# Side-chain replacements in a nanobody modelled against a sporulation protein

An aspartate, set in a short loop between two prolines, was the most distinctive residue of the site on this target, a sporulation protein. Its negative charge lay near several nonpolar side chains, a helix bearing a glutamate, and a glycine in a turn between strands.

Target sequence: MTESIAELLAGLQVQRVRAGTGLRLELSGSVTVLVDSDFRLLAAGGVEHFYPQLGTGVSGGLAVLTGSRLTGAAVSPAGGLELAFDSGRRLVVPPDTAEHPWQIIGPDGPLFTAEPGGYLTG

Starting nanobody (VHH) sequence: QVQLQESGGGLVQAGGSLRLSCTTSGFLSSKYFLSWFRQAPGEEREFVGRIFNSFPMIRYADSVKGRFTISRDNAKNTFYLQMNSLKTEDTAVYYCAAYLLTSSRRYWGQGTQVTVSS

Folding the sequences together gives this model.
């Protein structure tokens, strides 16, 4: 399951970063990563924390992801998502026991949904 | 160039089974979905199910779960739709399609008619 997420996402390019009530990474191939819970963006210079439920828009830190290519993806045993980019940045979505923290959407509908408690459905 | 050809359509009685085949060629990328869609007269084309090319990452529409199964034979460059417990509502033209992630392009076969009689 987690190996298929890595193979699916590797090499796809971030075409648009949108934020509203959550983060939306629109990737090449009409693949979209939705993040509906808190997340972090890690870089050499530090860590930036994001809280979508507080209604913050796209920041300069998130805007830099546009044009980046994914180099890796992993799902933690607890159901968190980690994405690695060719810039050296990493996006980290911790697991959430009460909400769907993240989803990956394909051209014909959902591909992976993180369920509460770390369960994955596709 | 990408080509898709369906076969296996026909007339079948309700409760029966039918297997559709889609022969594929001309793919230049390792990242693509292979899908089945169907279109009944006067309706929009409807998703039936899909498989990712590298893994058995398979998803079905709710209306066909438990009755239809997608599988592949990589040696024959063919993927299949096994349809069991067919209902008259399954009557449609069935299309196979490929969606190539690297080019963001979708390609369609010509379709094969499935008719389920009561």
């Amino acid at each position: 399951m987690t190996e298929s997420i890595a193979e699916l996402l590797a090499g796809l390019q971030v075409q648009r970063v949108r934020a509203g009530t959550g983060l939306r990474l629109e990737l090449s191939g009409s693949v979209t990563v939705l993040v509906d819970s808190d997340f972090r963006l890690l870089a050499a210079g530090g860590v930036e924390h994001f809280y979508p439920q507080l209604g913050t828009g796209v920041s300069g830190g998130l805007a830099v992801l546009t044009g980046s290519r994914l180099t890796g993806a992993a799902v933690s045993p607890a159901g968190g998502l980690e994405l690695a980019f060719d810039s050296g940045r990493r996006l980290v979505v911790p697991p959430d026991t009460a909400e769907h923290p993240w989803q990956i959407i394909g051209p014909d509908g959902p591909l992976f949904t993180a369920e509460p408690g770390g369960y994955l459905t596709g | 160039q990408v080509q898709l050809q369906e076969s296996g359509g026909g007339l079948v009685q309700a409760g029966g089974s039918l297997r559709l085949s889609c022969t594929t060629s001309g793919f230049l990328s390792s990242k693509y979905f292979l899908s089945w869609f169907r279109q009944a007269p006067g309706e929009e084309r409807e998703f039936v199910g899909r498989i990712f090319n590298s893994f058995p990452m398979i998803r079905y529409a709710d209306s066909v779960k438990g009755r239809f199964t997608i599988s592949r034979d990589n040696a024959k460059n063919t993927f299949y739709l096994q349809m069991n417990s067919l209902k008259t509502e399954d009557t449609a033209v069935y299309y196979c399609a490929a969606y190539l992630l690297t080019s963001s392009r979708r390609y369609w076969g010509q379709g094969t008619q499935v008719t389920v009689s009561s």

Residues were numbered sequentially along each chain, not by an antibody scheme. At the start, the binder's CDR1 and CDR2 loops met the target helix at Glu7 and Leu8 and the segment around the aspartate, Asp108, while CDR3 reached the turn at Gly29. Each candidate was made from the current lead, the best design up to that point, and compared with it. All structures and outcomes were computed, and none was tested experimentally.

## 1. F33W

Binder Phe33, in CDR1, rested against target Leu8, Pro107 and Leu111. Its replacement by tryptophan was predicted to be harmful and was dropped. The candidate could not be placed reliably on the target, so it could only be inferred that the larger ring crowded this nonpolar patch.

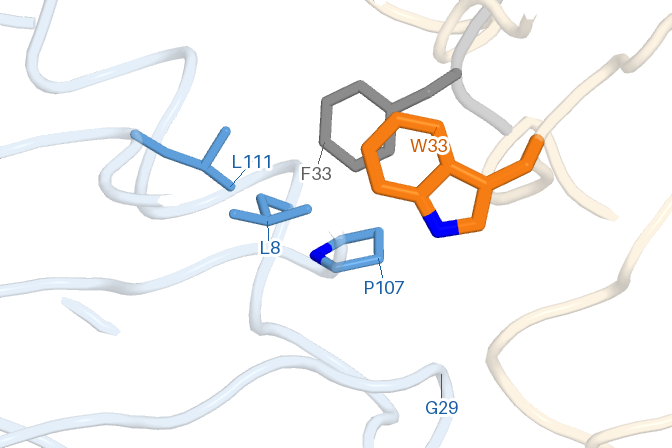
F33W with target Leu8, Gly29, Pro107 and Leu111, showing the old side chain in gray, the new one in orange and target residues in blue. In every panel, a dashed line is a polar contact in that particular model; some don't hold up in repeat predictions, and the text doesn't count them.

## 2. F55I

In CDR2, binder Phe55 lay along target Glu3, Ser4 and Glu7. F55I was predicted to be neutral, and the starting design remained the current lead. Isoleucine reached the same residues, suggesting that the ring was dispensable, although binder Met57 lost contact with target Leu111.

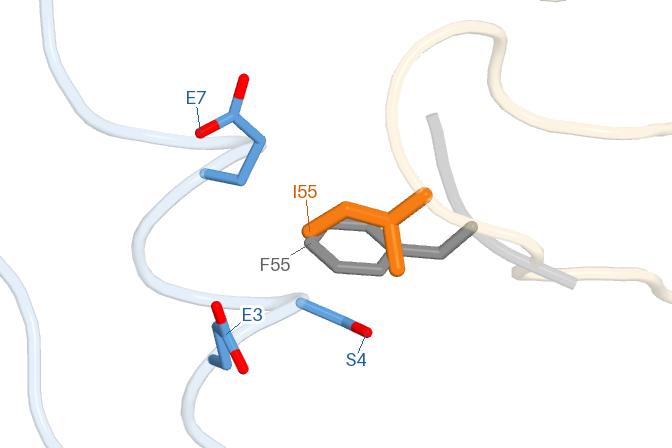
F55I beside target Glu3, Ser4 and Glu7.

## 3. S54V and Y99Q

This candidate replaced binder Ser54, which hydrogen-bonded to target Glu7, and Tyr99 in CDR3, which touched target Gly29 and Pro107 and hydrogen-bonded to Ser30 and the Gly29 backbone. The predicted effect was positive, and both replacements entered the current lead.

Val54 only grazed Glu7, while Gln99 kept the tyrosine's packing without its hydrogen bonds. New hydrogen bonds joined binder Lys31 to the target Leu8 backbone, binder Ser35 to target Asp108, and binder Arg50 to that aspartate's backbone. These may have outweighed the losses, but neither replacement could be credited alone.

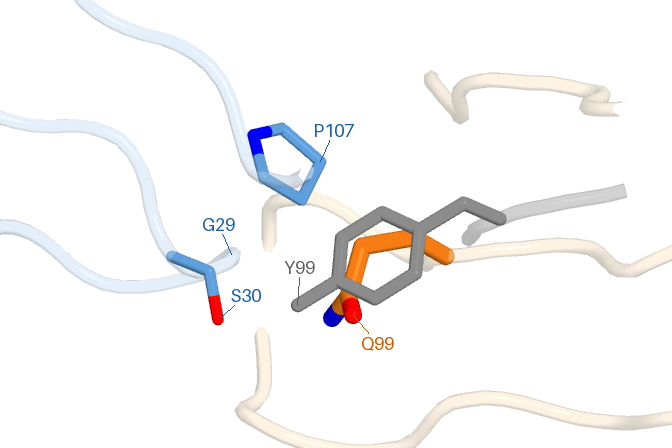
Y99Q with target Gly29, Ser30 and Pro107.

## 4. Q99R

Arginine was next placed at binder position 99, where glutamine contacted target Gly29 and Pro107. The replacement was predicted to be strongly deleterious, and glutamine stayed. No dependable arrangement of the complex emerged; a long, charged side chain was plausibly hard to accommodate against glycine and proline.

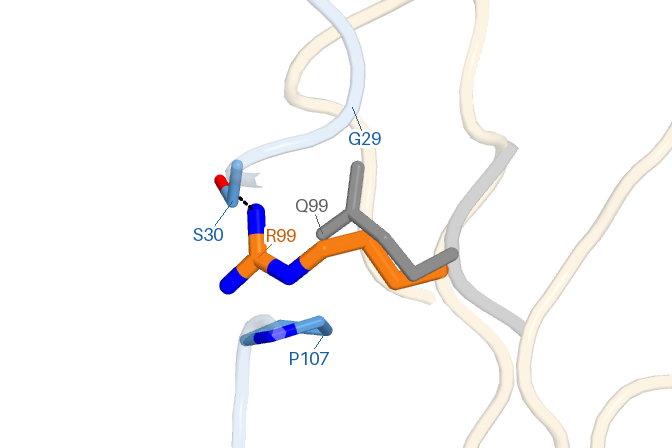
Q99R near target Gly29, Ser30 and Pro107.

## 5. R59N and L101V

Binder Arg59, in CDR2, leaned on target Pro110. Binder Leu101, in CDR3, touched target Leu12 and Val31 and hydrogen-bonded through its backbone to Ser28 and Gly29. Shortening both side chains was computed to be unfavorable, and the pair was discarded.

Asn59 made only glancing contacts. Val101 met target Leu8 and Leu12 and kept the Gly29 bond, but lost Val31 and Ser28. The hydrogen bonds gained in candidate 3 also disappeared. Reduced reach at either position could have been responsible.

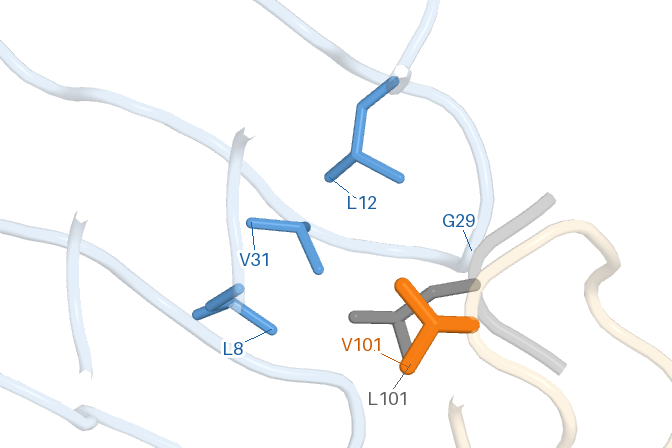
L101V among target Leu8, Leu12, Gly29 and Val31.

## 6. F55L

In the current lead, binder Phe55 contacted Ser4 and Glu7 of the target helix. F55L was predicted to be harmless but offered no gain, so it was not adopted. Leucine preserved both contacts, again implying that an aliphatic side chain could serve here.

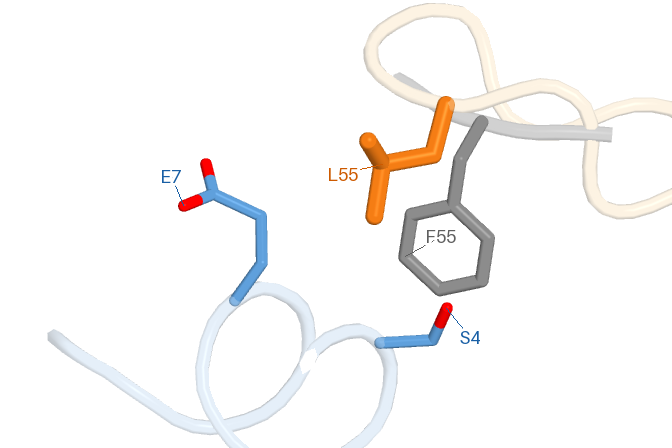
F55L alongside target Ser4 and Glu7.

## 7. F52Y

F52Y added a hydroxyl to a binder CDR2 ring that sat against target Leu8. It was predicted to be beneficial, and the candidate became the current lead.

Tyr52 retained Leu8 and both touched and hydrogen-bonded to target Glu7. Elsewhere, binder Phe33 gained target Val31, and binder Arg50 lost its bond to the target Asp108 backbone. Tyrosine probably suited this helix because its ring could cover the leucine while its hydroxyl engaged the neighboring carboxylate.

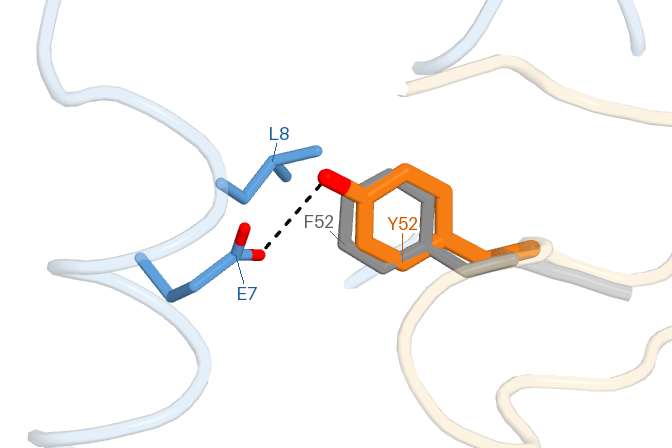
F52Y with target Glu7 and Leu8.

## 8. L101I and S104N

Two binder CDR3 residues changed together: Leu101, which touched target Leu12 and made backbone hydrogen bonds to Ser28 and Gly29, and Ser104, which hydrogen-bonded to target Gln15. The predicted effect was strongly negative, and neither replacement was kept.

Ile101 retained Leu12 and Gly29 but lost Ser28, while Asn104 kept Gln15 and added bonds to the target backbone at Gly29 and Ser30. Binder Phe33 parted from target Val31, and binder Gln99 from Gly29. Isoleucine, like the earlier valine, branches close to the backbone and may have distorted the loop, although neither was tried alone.

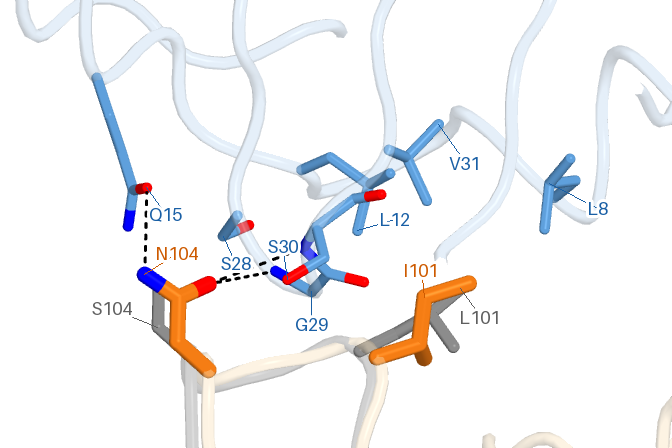
L101I and S104N with target residues including Leu12, Gln15, Ser28, Gly29 and Ser30.

## 9. F55I

Binder Phe55, still against target Ser4 and Glu7, was again replaced by isoleucine, now with Tyr52 present. The predicted effect was neutral, leaving the current lead unchanged. Ile55 held both contacts. Binder Phe33 lost target Val31 and binder Met57 lost target Leu111, apparently at little cost.

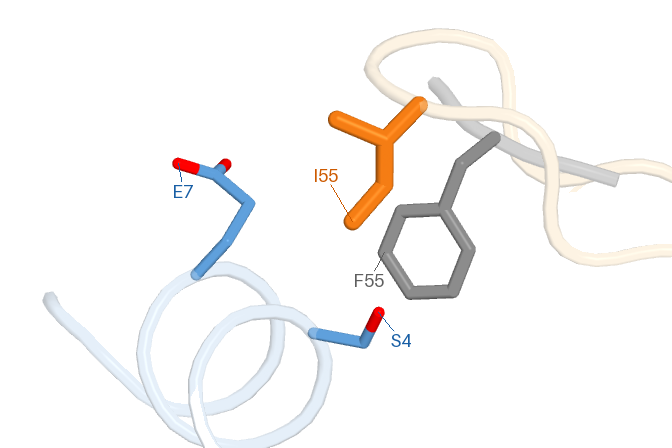
F55I next to target Ser4 and Glu7.

## 10. M57V

Binder Met57, in CDR2, lay across Leu111 and Phe112 on a target strand. M57V was predicted to be deleterious, so methionine was retained. Valine reached only Phe112, while binder Arg59 gained contact with target Gly109. The shorter side chain probably covered the patch less well, though losing Leu111 had been tolerated in the F55I candidates and was not a sufficient explanation.

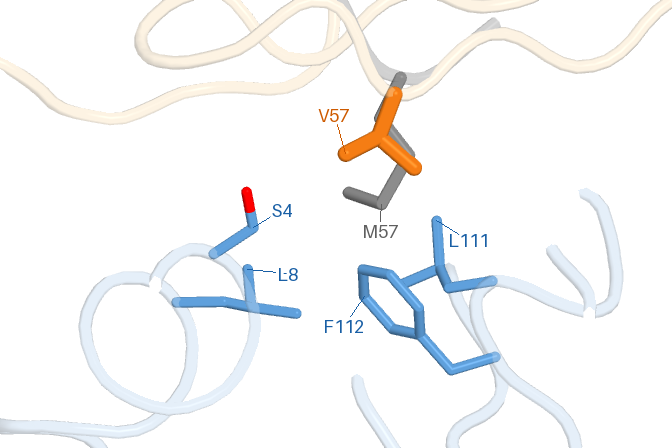
M57V with target Ser4, Leu8, Leu111 and Phe112.

## 11. Q99L

Q99L exchanged the binder's polar amide beside target Gly29 and Pro107 for a hydrocarbon side chain of similar size. This was computed to be favorable and was carried forward.

Leu99 itself touched only Gly29. Binder Arg50, however, now met target Pro107 and formed a salt bridge with Asp108, and the backbone of binder Thr102 hydrogen-bonded to target Arg69. Binder Ser35, Phe33 and Phe55 lost their respective contacts with target Asp108, Leu111 and Glu7. A nonpolar residue may have fitted this uncharged surface better while encouraging the aspartate to pair with Arg50.

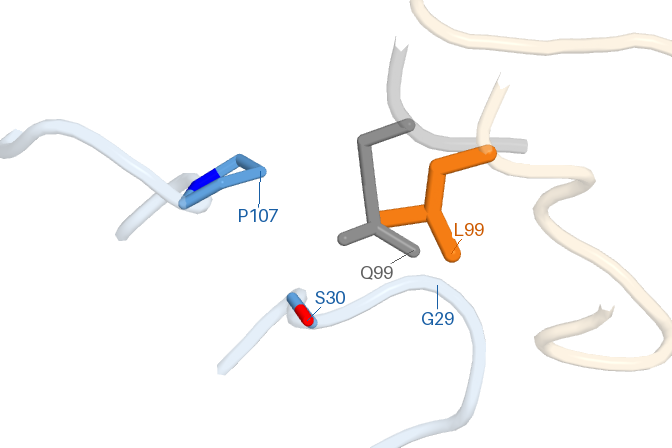
Q99L beside target Gly29, Ser30 and Pro107.

## 12. R59F

By this stage binder Arg59 rested on target Asp108. Replacing it with phenylalanine was predicted to be harmful, and arginine stayed. The ring contacted both Asp108 and target Leu111, but the added packing presumably did not compensate for removing a positive charge beside the aspartate.

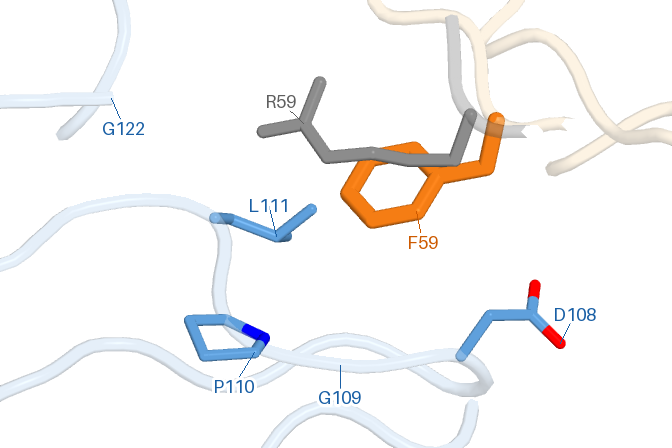
R59F with target Asp108, Gly109, Pro110, Leu111 and Gly122.

## 13. N53A and L99Q

Binder Asn53, in CDR2, had no persistent contact with the target, whereas binder Leu99 touched target Gly29. Together, N53A and L99Q were computed to be highly unfavorable and were set aside.

Ala53 likewise found no steady partner, and Gln99 touched target Gly29 and Pro107. Target Asp108 traded its salt bridge with binder Arg50 for a hydrogen bond with Ser35, and binder Phe33 exchanged target Val31 for Leu8 and Leu111. The lost bridge probably contributed, and Asn53 may also have supported the shape of its loop.

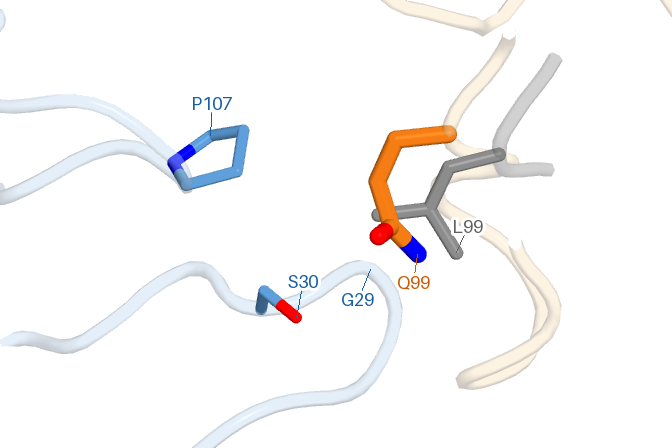
L99Q near target Gly29, Ser30 and Pro107.

## 14. M57L

Leucine was tried in place of binder Met57, which still spanned target Leu111 and Phe112. The replacement was predicted to be helpful and joined the current lead. Leu57 kept both partners, and binder Arg50 lost target Pro107, so the contacts did not explain the gain. Leucine may have combined longer reach than valine with less flexibility than methionine.

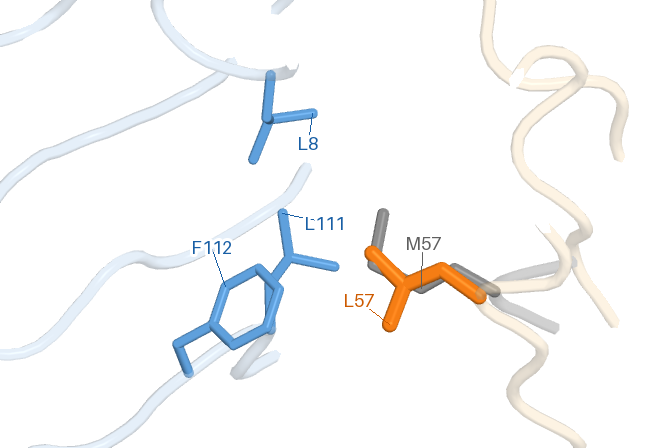
M57L among target Leu8, Leu111 and Phe112.

## 15. L99Q and R105E

Binder Leu99 now contacted target Gly29 and Pro107, while binder Arg105, also in CDR3, had no lasting target partner. For L99Q with R105E, the predicted effect was negative, and the current lead stood.

Gln99 kept both contacts and Glu105 gained none. Target Asp108 lost binder Arg50 and Arg59, pairing instead with binder Ser35 and, through a salt bridge, Arg106. That alternative bridge seemed insufficient, although the charge reversal at position 105 could not be assessed separately.

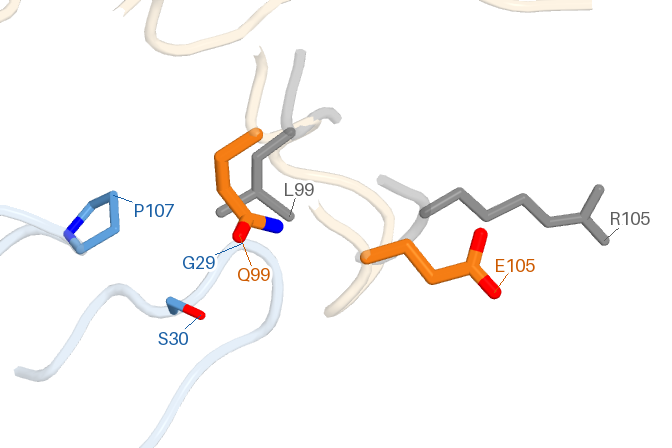
L99Q and R105E with target Gly29, Ser30 and Pro107.

## 16. L99Q

Here binder Leu99, lying against target Gly29 and Pro107, was the only residue replaced. Glutamine was predicted to be deleterious, and leucine was kept.

Gln99 preserved that packing and added a hydrogen bond to target Ser30, while binder Ser103 gained a backbone bond with Gly29. However, binder Tyr52 no longer packed against target Glu7. Binder Arg50 also left target Asp108 for the Pro110 backbone, and binder Ser35 again bonded to the aspartate. This isolated change suggested that leucine's advantage lay partly in supporting the Arg50 salt bridge, which extra hydrogen bonds did not replace.

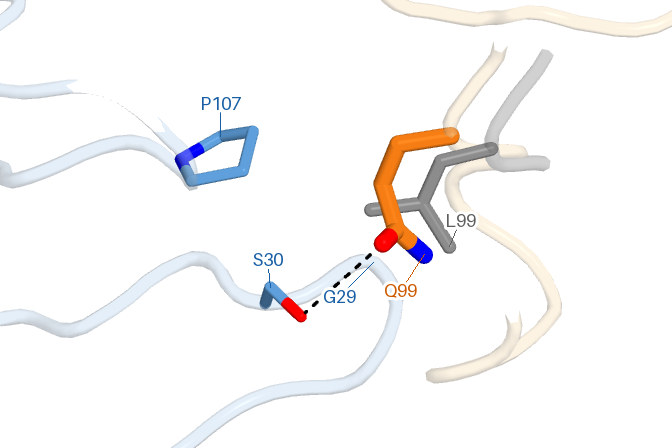
L99Q alongside target Gly29, Ser30 and Pro107.

## The resulting design and the target's preferences

Candidate 14 was the best design overall, carrying F52Y, S54V, M57L and Y99L. It was computed to be far more favorable than the start, and its interface was predicted with confidence.

Final sequence: QVQLQESGGGLVQAGGSLRLSCTTSGFLSSKYFLSWFRQAPGEEREFVGRIYNVFPLIRYADSVKGRFTISRDNAKNTFYLQMNSLKTEDTAVYYCAALLLTSSRRYWGQGTQVTVSS

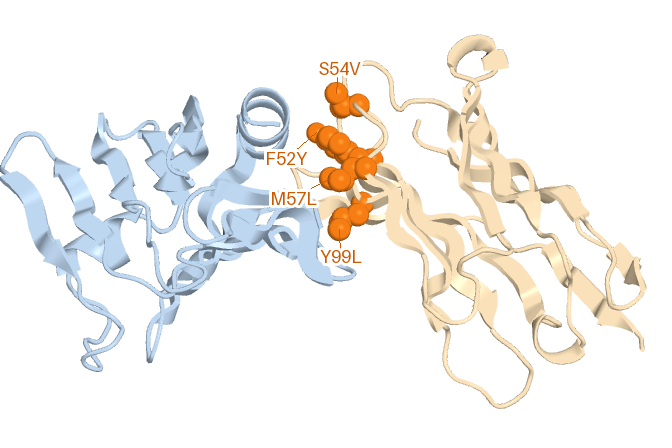
The whole final complex, with the target in pale blue, the binder in pale orange and side chains that differ from the start as orange spheres.

Along the target helix, the predictions favored binder Tyr52, whose ring and hydroxyl matched Leu8 and Glu7, accompanied by binder Lys31 in a salt bridge with that glutamate. Binder position 55 accepted phenylalanine, isoleucine or leucine, and the contribution of Val54 was never isolated. The target's nonpolar surface around Leu111 was best served by binder Phe33 and Leu57.

Around target Asp108, the predictions favored positive charge, supplied by binder Arg50 and Arg59, together with a medium-sized nonpolar residue, leucine, at binder position 99. Binder Leu101 and Ser104 held the target's Gly29 turn through hydrogen bonds to its backbone.

The binder replacements to avoid, on these predictions, were tryptophan at 33, valine at 57, phenylalanine at 59, and glutamine or especially arginine at 99. Valine and isoleucine at 101 were also suspect, although they appeared only in paired replacements.